# Nanobody design against a DUF1508 domain-containing protein

Target sequence: MSGWFELKQYGSGAFRFLLKSRDAQTMLQSDRYPCRDSAEAAIALFRTHCASANHYEKKIAPGGKSYFNLKAGKEVILVSHLYDSEPTRESAIEAIMQAGTSERVELLSV

Starting nanobody, numbered sequentially along the chain: QVQLVESGGGLVQPGRSLRLSCAASGYKLSYLSTAWYRQAPGKQRELVASIFRGGETDYADSVKGRFTISRDNGKNTVYLQMNSLKPEDTAVYYCNVGDGDYWGQGTQVTVSS

Modelled complex:
Amino acid sequence: MSGWFELKQYGSGAFRFLLKSRDAQTMLQSDRYPCRDSAEAAIALFRTHCASANHYEKKIAPGGKSYFNLKAGKEVILVSHLYDSEPTRESAIEAIMQAGTSERVELLSV
Amino acid sequence: QVQLVESGGGLVQPGRSLRLSCAASGYKLSYLSTAWYRQAPGKQRELVASIFRGGETDYADSVKGRFTISRDNGKNTVYLQMNSLKPEDTAVYYCNVGDGDYWGQGTQVTVSS
Repeated sequence: MSGWFELKQYGSGAFRFLLKSRDAQTMLQSDRYPCRDSAEAAIALFRTHCASANHYEKKIAPGGKSYFNLKAGKEVILVSHLYDSEPTRESAIEAIMQAGTSERVELLSV
Repeated sequence: QVQLVESGGGLVQPGRSLRLSCAASGYKLSYLSTAWYRQAPGKQRELVASIFRGGETDYADSVKGRFTISRDNGKNTVYLQMNSLKPEDTAVYYCNVGDGDYWGQGTQVTVSS
């Protein structure tokens, strides 16, 4: 069993999805979406693109920290947070590629 | 860490306008959502306005028709235009972008005669 997605509504009314590892660690938190339906659509898009290494555009930010863009064709569909190092980013991508295909989605009640 | 720089606050009289700016380094804001929050002394931080990556905007009821959020992709900056300011708009204003829960120092807005 890989991981699962959680949908979480914030006090602002916006939604995010989280990708959780088997050990319940948060591997990824998405951007804000204006409604539940758009967040669920984003999960579906992420799921269909996350398992191929060539969909990850690896980037270095000003100041030297590492991040990635997940792409569908030429379109950026997700921007990661900043990682402290390239090896840390690479490890995160490998884990995301494995967990992100999960079809399990849970609404976070708390 | 994502570097967020808020600016444009100040002391103004009721009825006047201010324009706040939020600049981010490390990220291209055209790929991200941005939200402005405010926090008055003794109150909880509240959402003021959001612009989502697709350009959709949303506003708190207390500011609708007076405040406008916008994004300038060429300058990698998000703005909050605040018109018809009222004393209850007095607060520290913060921007937040993307997937982070990072808050800078904010910019103080004081509306007082």

All structures and outcomes here are computed predictions, with no measured affinity behind them.

## Round 1: N96Y

N96Y, in CDR3, ties with the starting design, which remains the working design. The asparagine hydrogen-bonds to target R32, whereas the tyrosine bonds to target R16. Binder S50 picks up a bond to target R32, and binder D99 loses its bond to target Q29. These exchanges appear to cancel out.

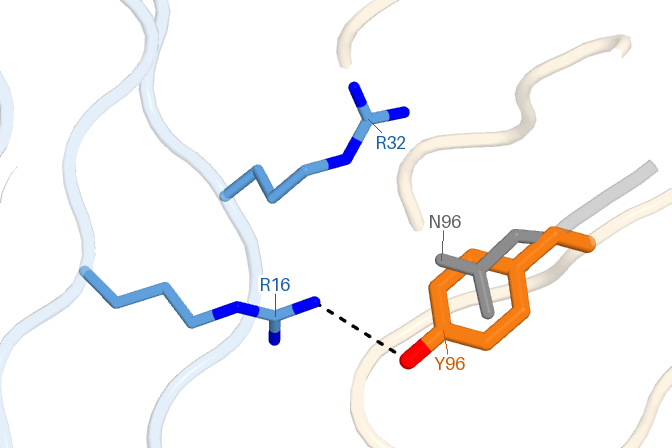
N96Y beside target R16 and R32, with the old side chain gray, the new one orange and target residues blue. In every panel, a dashed line is a polar contact in that particular model; the text follows the consensus of the predictions, so the two can differ.

## Round 2: E56F

E56F, in CDR2, is far inferior by the score and is dropped. The glutamate rests against target P34, but with phenylalanine no reliable binding pose emerges. Although aromatic rings often pair well with proline, this site may lack room for one or may favor a negative charge.

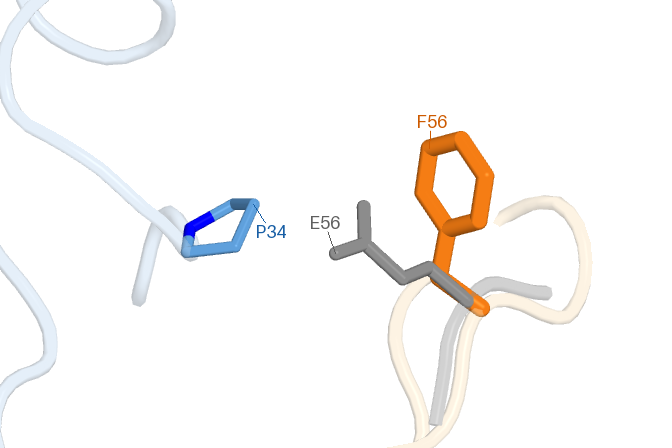
E56F laid onto the earlier design's pose, with target P34.

## Round 3: G98D

The score rates G98D as far inferior, so CDR3 keeps its glycine. That residue hydrogen-bonds through its backbone to target R16 and R32, while the aspartate variant cannot be placed with confidence. An acid might seem suited to two arginines, but the close backbone approach probably depends on glycine's small size or flexibility.

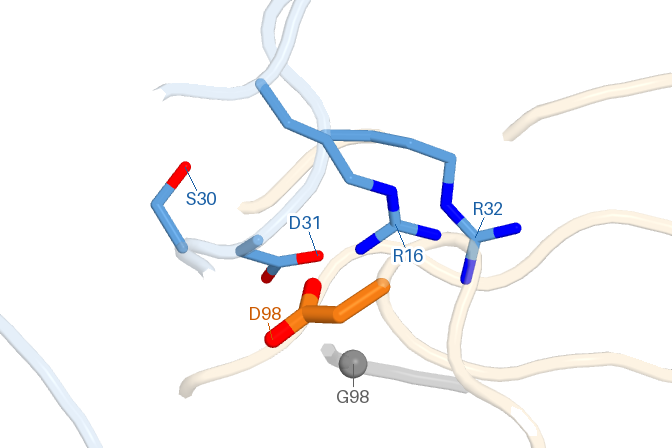
G98D laid onto the earlier design's pose, with target R16, S30, D31 and R32.

## Round 4: N96G

N96G is inferior by the score and is set aside. It removes the CDR3 side chain that bonds to target R32, and the predicted pose becomes uncertain. Since tyrosine is tolerated here, the position may need a side chain that can hydrogen-bond to one of the target's arginines.

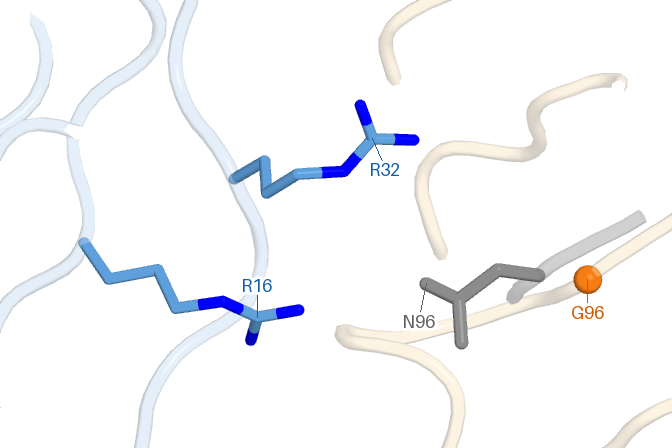
N96G with target R16 and R32.

## Round 5: F52L

F52L proves far inferior by the score and is discarded. The CDR2 phenylalanine lies against target R32, Y33 and P34, and leucine yields no dependable pose. Leucine is also hydrophobic, so the broad, flat face of the ring is probably what matters.

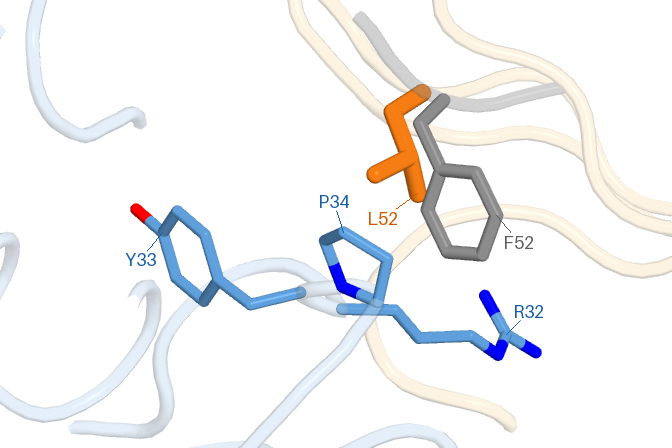
F52L with target R32, Y33 and P34.

## Round 6: D99P

With D99P, the nanobody is far superior by the score, and this becomes the working design. The CDR3 aspartate offers only a backbone hydrogen bond to target Q29. Proline keeps it, adds another to target R16, and nestles against target S30, D31 and H81. Its ring probably both fills space and stiffens the loop, and removing a negative charge near target D31 may also help.

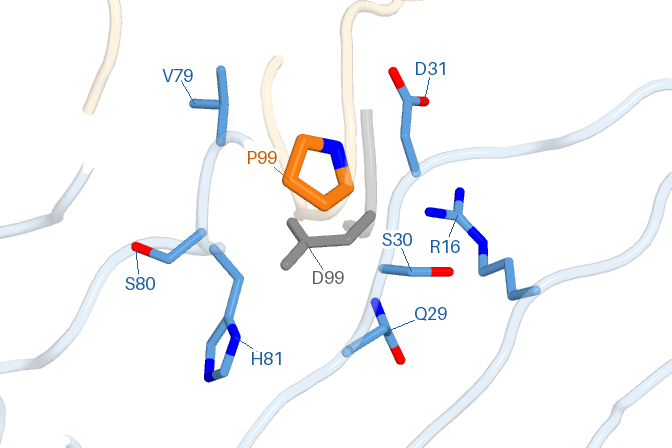
D99P with target R16, Q29, S30, D31 and H81.

## Round 7: R53K

R53K leaves the score about level, so CDR2 keeps its arginine. Both residues hydrogen-bond to the backbone of target V76. Lysine adds a salt bridge with target E75, and binder Y27 gains contact with target L82, but neither brings a net benefit. Either long, basic side chain seems to serve.

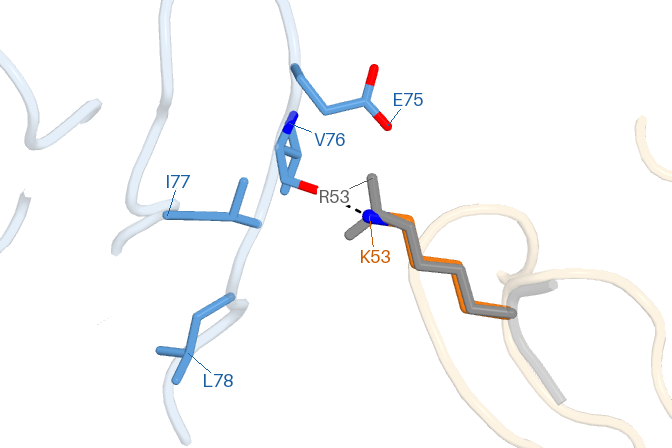
R53K with target E75, V76, I77 and L78.

## Round 8: Y27N

Y27N, in CDR1, is on a par with the working design and is not adopted. The tyrosine's packing against target Y67 and V79 gives way to a hydrogen bond with target Y67. Binder R53 gains contact with target I77, while binder Q1 and G98 lose backbone bonds to target P62 and R16, respectively. In this setting, the new contacts apparently offset the losses.

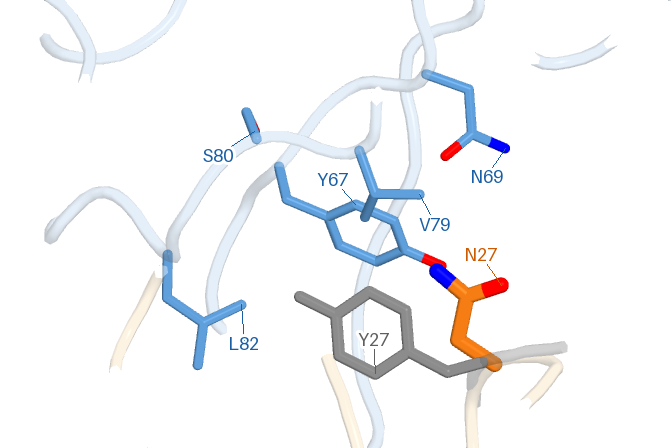
Y27N with target Y67, V79, S80 and L82.

## Round 9: P99R

By the score, P99R is inferior, and the proline stays. Arginine preserves the backbone bonds to target R16 and Q29, still touches target H81, and makes further contacts with target Q29. Binder R53 also gains a salt bridge with target E75. However, packing against target S30 and D31 disappears, as does the bond from binder Y102 to target L82. Proline's advantage over both aspartate and arginine suggests that a compact, rigid shape matters most.

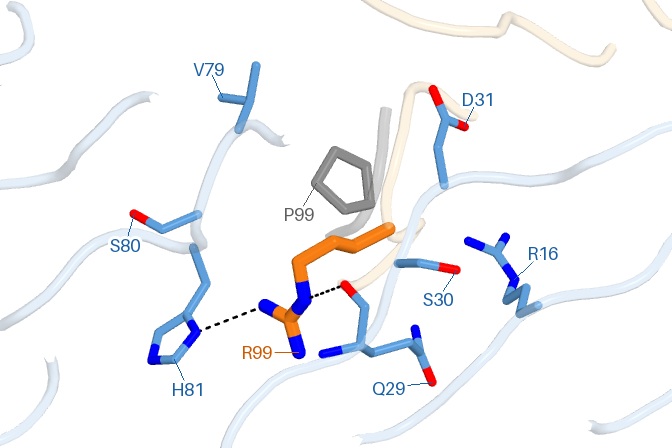
P99R with target R16, Q29, S30, D31 and H81.

## Round 10: E56R

E56R comes out far inferior by the score and is not kept. The glutamate's contact with target P34 is replaced by an arginine salt bridge to target E75, but the nanobody now sits in a different pose, so this is no simple addition to the interface. Like phenylalanine, arginine adds bulk and removes the negative charge, and either change could be responsible.

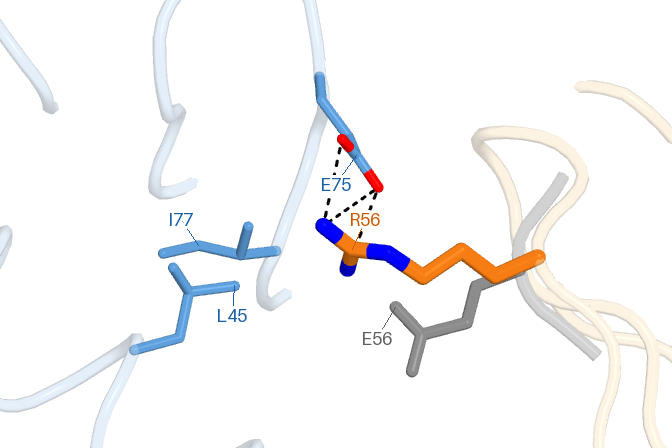
E56R with the old binder laid onto the new pose, showing target L45, E75 and I77.

## Round 11: L32F

The L32F variant is far inferior by the score, so CDR1 retains leucine. Both side chains touch target V79, but with phenylalanine, binder G26 and Y27 lose their contacts with target Y67, and binder Y31 loses target V76. The larger ring probably pushes the surrounding loop out of place.

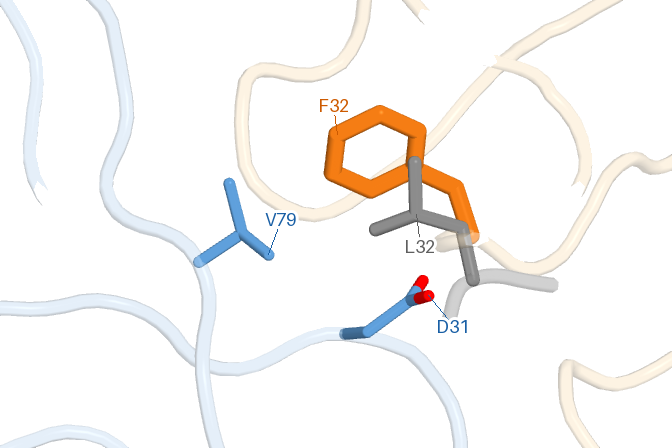
L32F with target D31 and V79.

## Round 12: K28P

K28P is superior by the score and joins D99P in the working design. The CDR1 lysine has no consistent partner, whereas proline sits against target Y67 and V79. Binder Y27 gains contact with target L82, though binder Q1 loses its backbone bond to target P62. A small nonpolar ring plausibly suits this hydrophobic patch and may steady the loop.

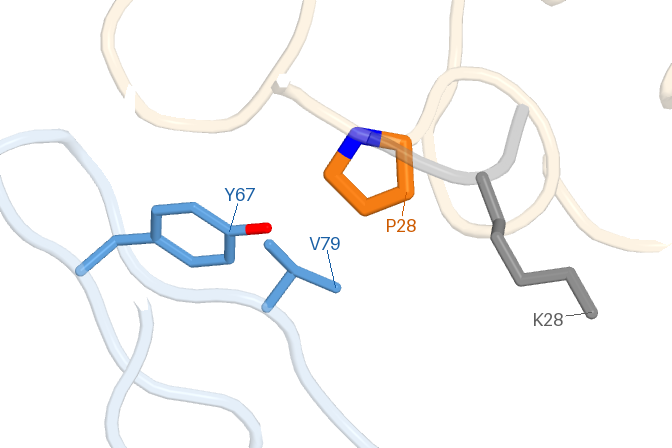
K28P with target Y67 and V79.

## Round 13: Y27N

Made next to binder P28, Y27N is inferior by the score, and the tyrosine stays. Here the tyrosine lies against target Y67, V79 and L82 and bonds to the backbone of target S80. Asparagine contacts only target Y67, and binder P28 loses both of its contacts. The same edit is neutral in round 8, which suggests that the tyrosine matters more once it supports the proline's packing.

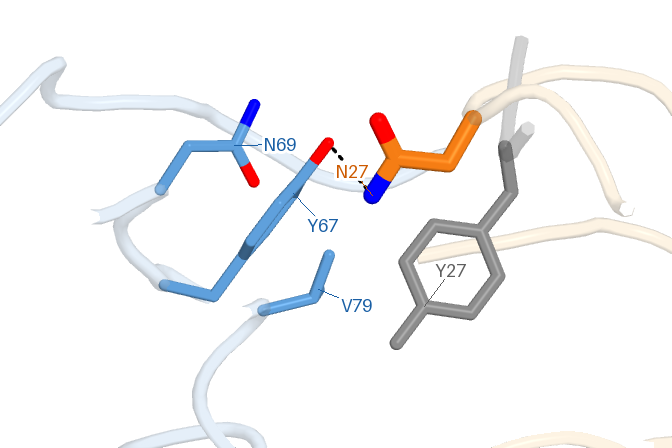
Y27N with the old binder laid onto the new pose, showing target Y67, N69 and V79.

## Round 14: Y31M

The score barely separates Y31M from the working design, which is left unchanged. At this CDR1 position, tyrosine and methionine both cover target V76 and V79. Nonpolar surface seems sufficient, with no evident need for a ring or hydroxyl.

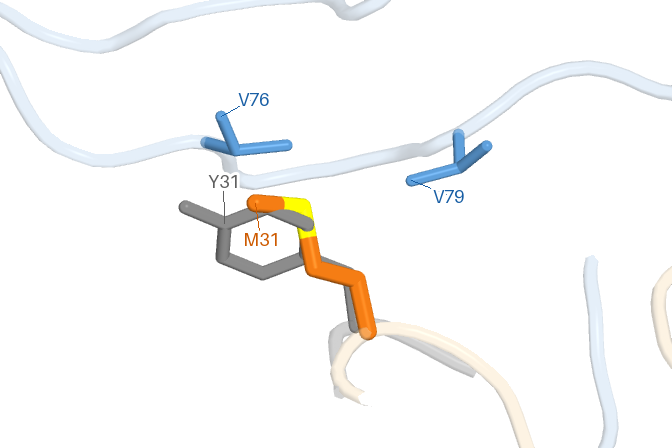
Y31M with target V76 and V79.

## Round 15: A35Q

A35Q, at the end of CDR1, rates as superior by the score and enters the working design. Alanine only grazes target R32, while the longer glutamine lies against it. That arginine also gains a hydrogen bond from binder Y37 and a salt bridge with binder D101. In exchange, it loses bonds to binder S33 and the backbone of binder N96, and binder P28 loses contact with target V79. Glutamine may help settle the arginine among more favorable partners.

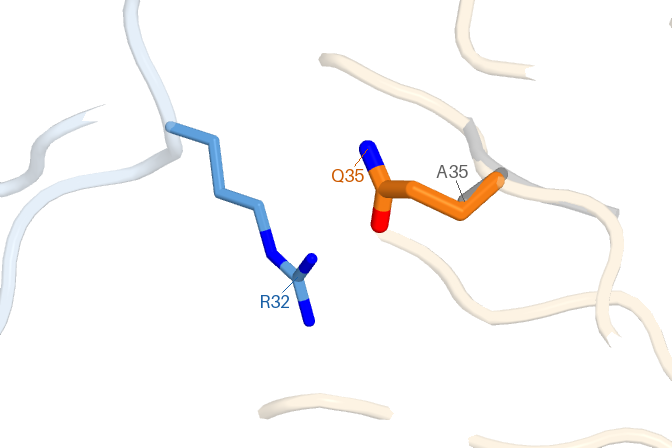
A35Q with target R32.

## Round 16: D101Q

D101Q yields a design that is inferior by the score, so CDR3 keeps the aspartate. Its salt bridges with target R16 and R32 are traded for a glutamine hydrogen bond to target Y10, while binder P28 regains target V79. A neutral amide is probably a poor substitute for an acid between two positive charges.

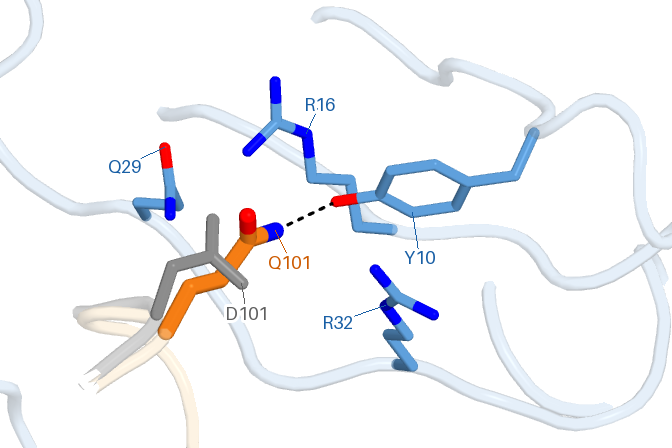
D101Q with target Y10, R16, Q29 and R32.

## Round 17: S33N

S33N is far inferior by the score and is left out. The CDR1 serine bonds to target D31 through both backbone and side chain. Asparagine keeps only the backbone bond and rests against target R32. The short hydroxyl probably meets the aspartate at a distance and angle that the larger amide cannot match.

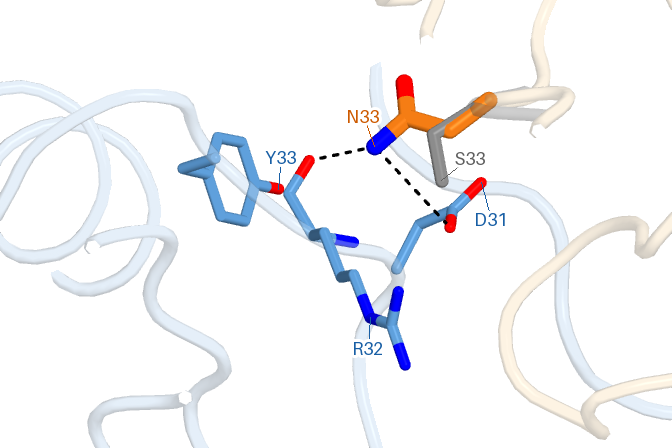
S33N with target D31, R32 and Y33.

## Final design: K28P + A35Q + D99P

The best design carries these three edits. It is far superior to the start by the score, and its interface is predicted with confidence.

Final sequence: QVQLVESGGGLVQPGRSLRLSCAASGYPLSYLSTQWYRQAPGKQRELVASIFRGGETDYADSVKGRFTISRDNGKNTVYLQMNSLKPEDTAVYYCNVGPGDYWGQGTQVTVSS

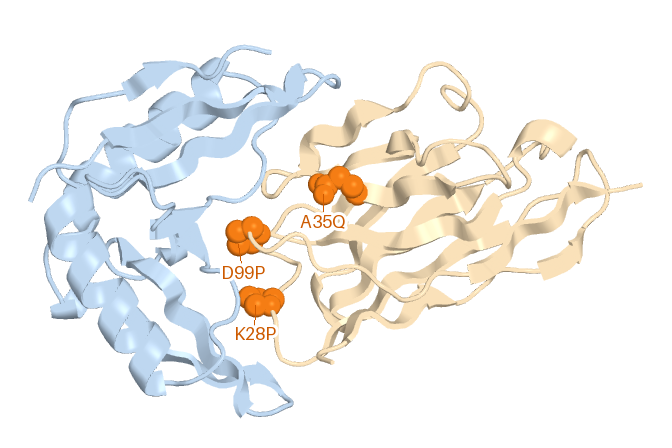
The whole final complex, with the target pale blue, the binder pale orange and the side chains that differ from the start as orange spheres.

## What the predictions favor

Around target R16 and R32, the predictions favor an acid at binder position 101, glycine at 98, glutamine at 35 and a hydrogen-bonding side chain at 96, supported by framework Y37. Target D31 is best met by the small hydroxyl of binder S33, with binder P99 fitting against target S30, D31 and H81. The target's R32–P34 stretch favors the aromatic ring of binder F52, with binder E56 beside the target proline.

The hydrophobic surface of target Y67, V76, V79 and L82 favors nonpolar cover from CDR1: tyrosine at 27 paired with proline at 28, tyrosine or methionine at 31, and leucine at 32. Binder V2 and Y102 also cover target L82, and either arginine or lysine at binder position 53 can bond to the backbone of target V76.

The changes to avoid in the binder are the larger side chains tried at 32, 33, 56 and 98, loss of the ring at 52 or 99, loss of the charge at 101, glycine at 96, and asparagine at 27 beside P28. A new salt bridge to target E75 is not enough by itself to improve predicted binding.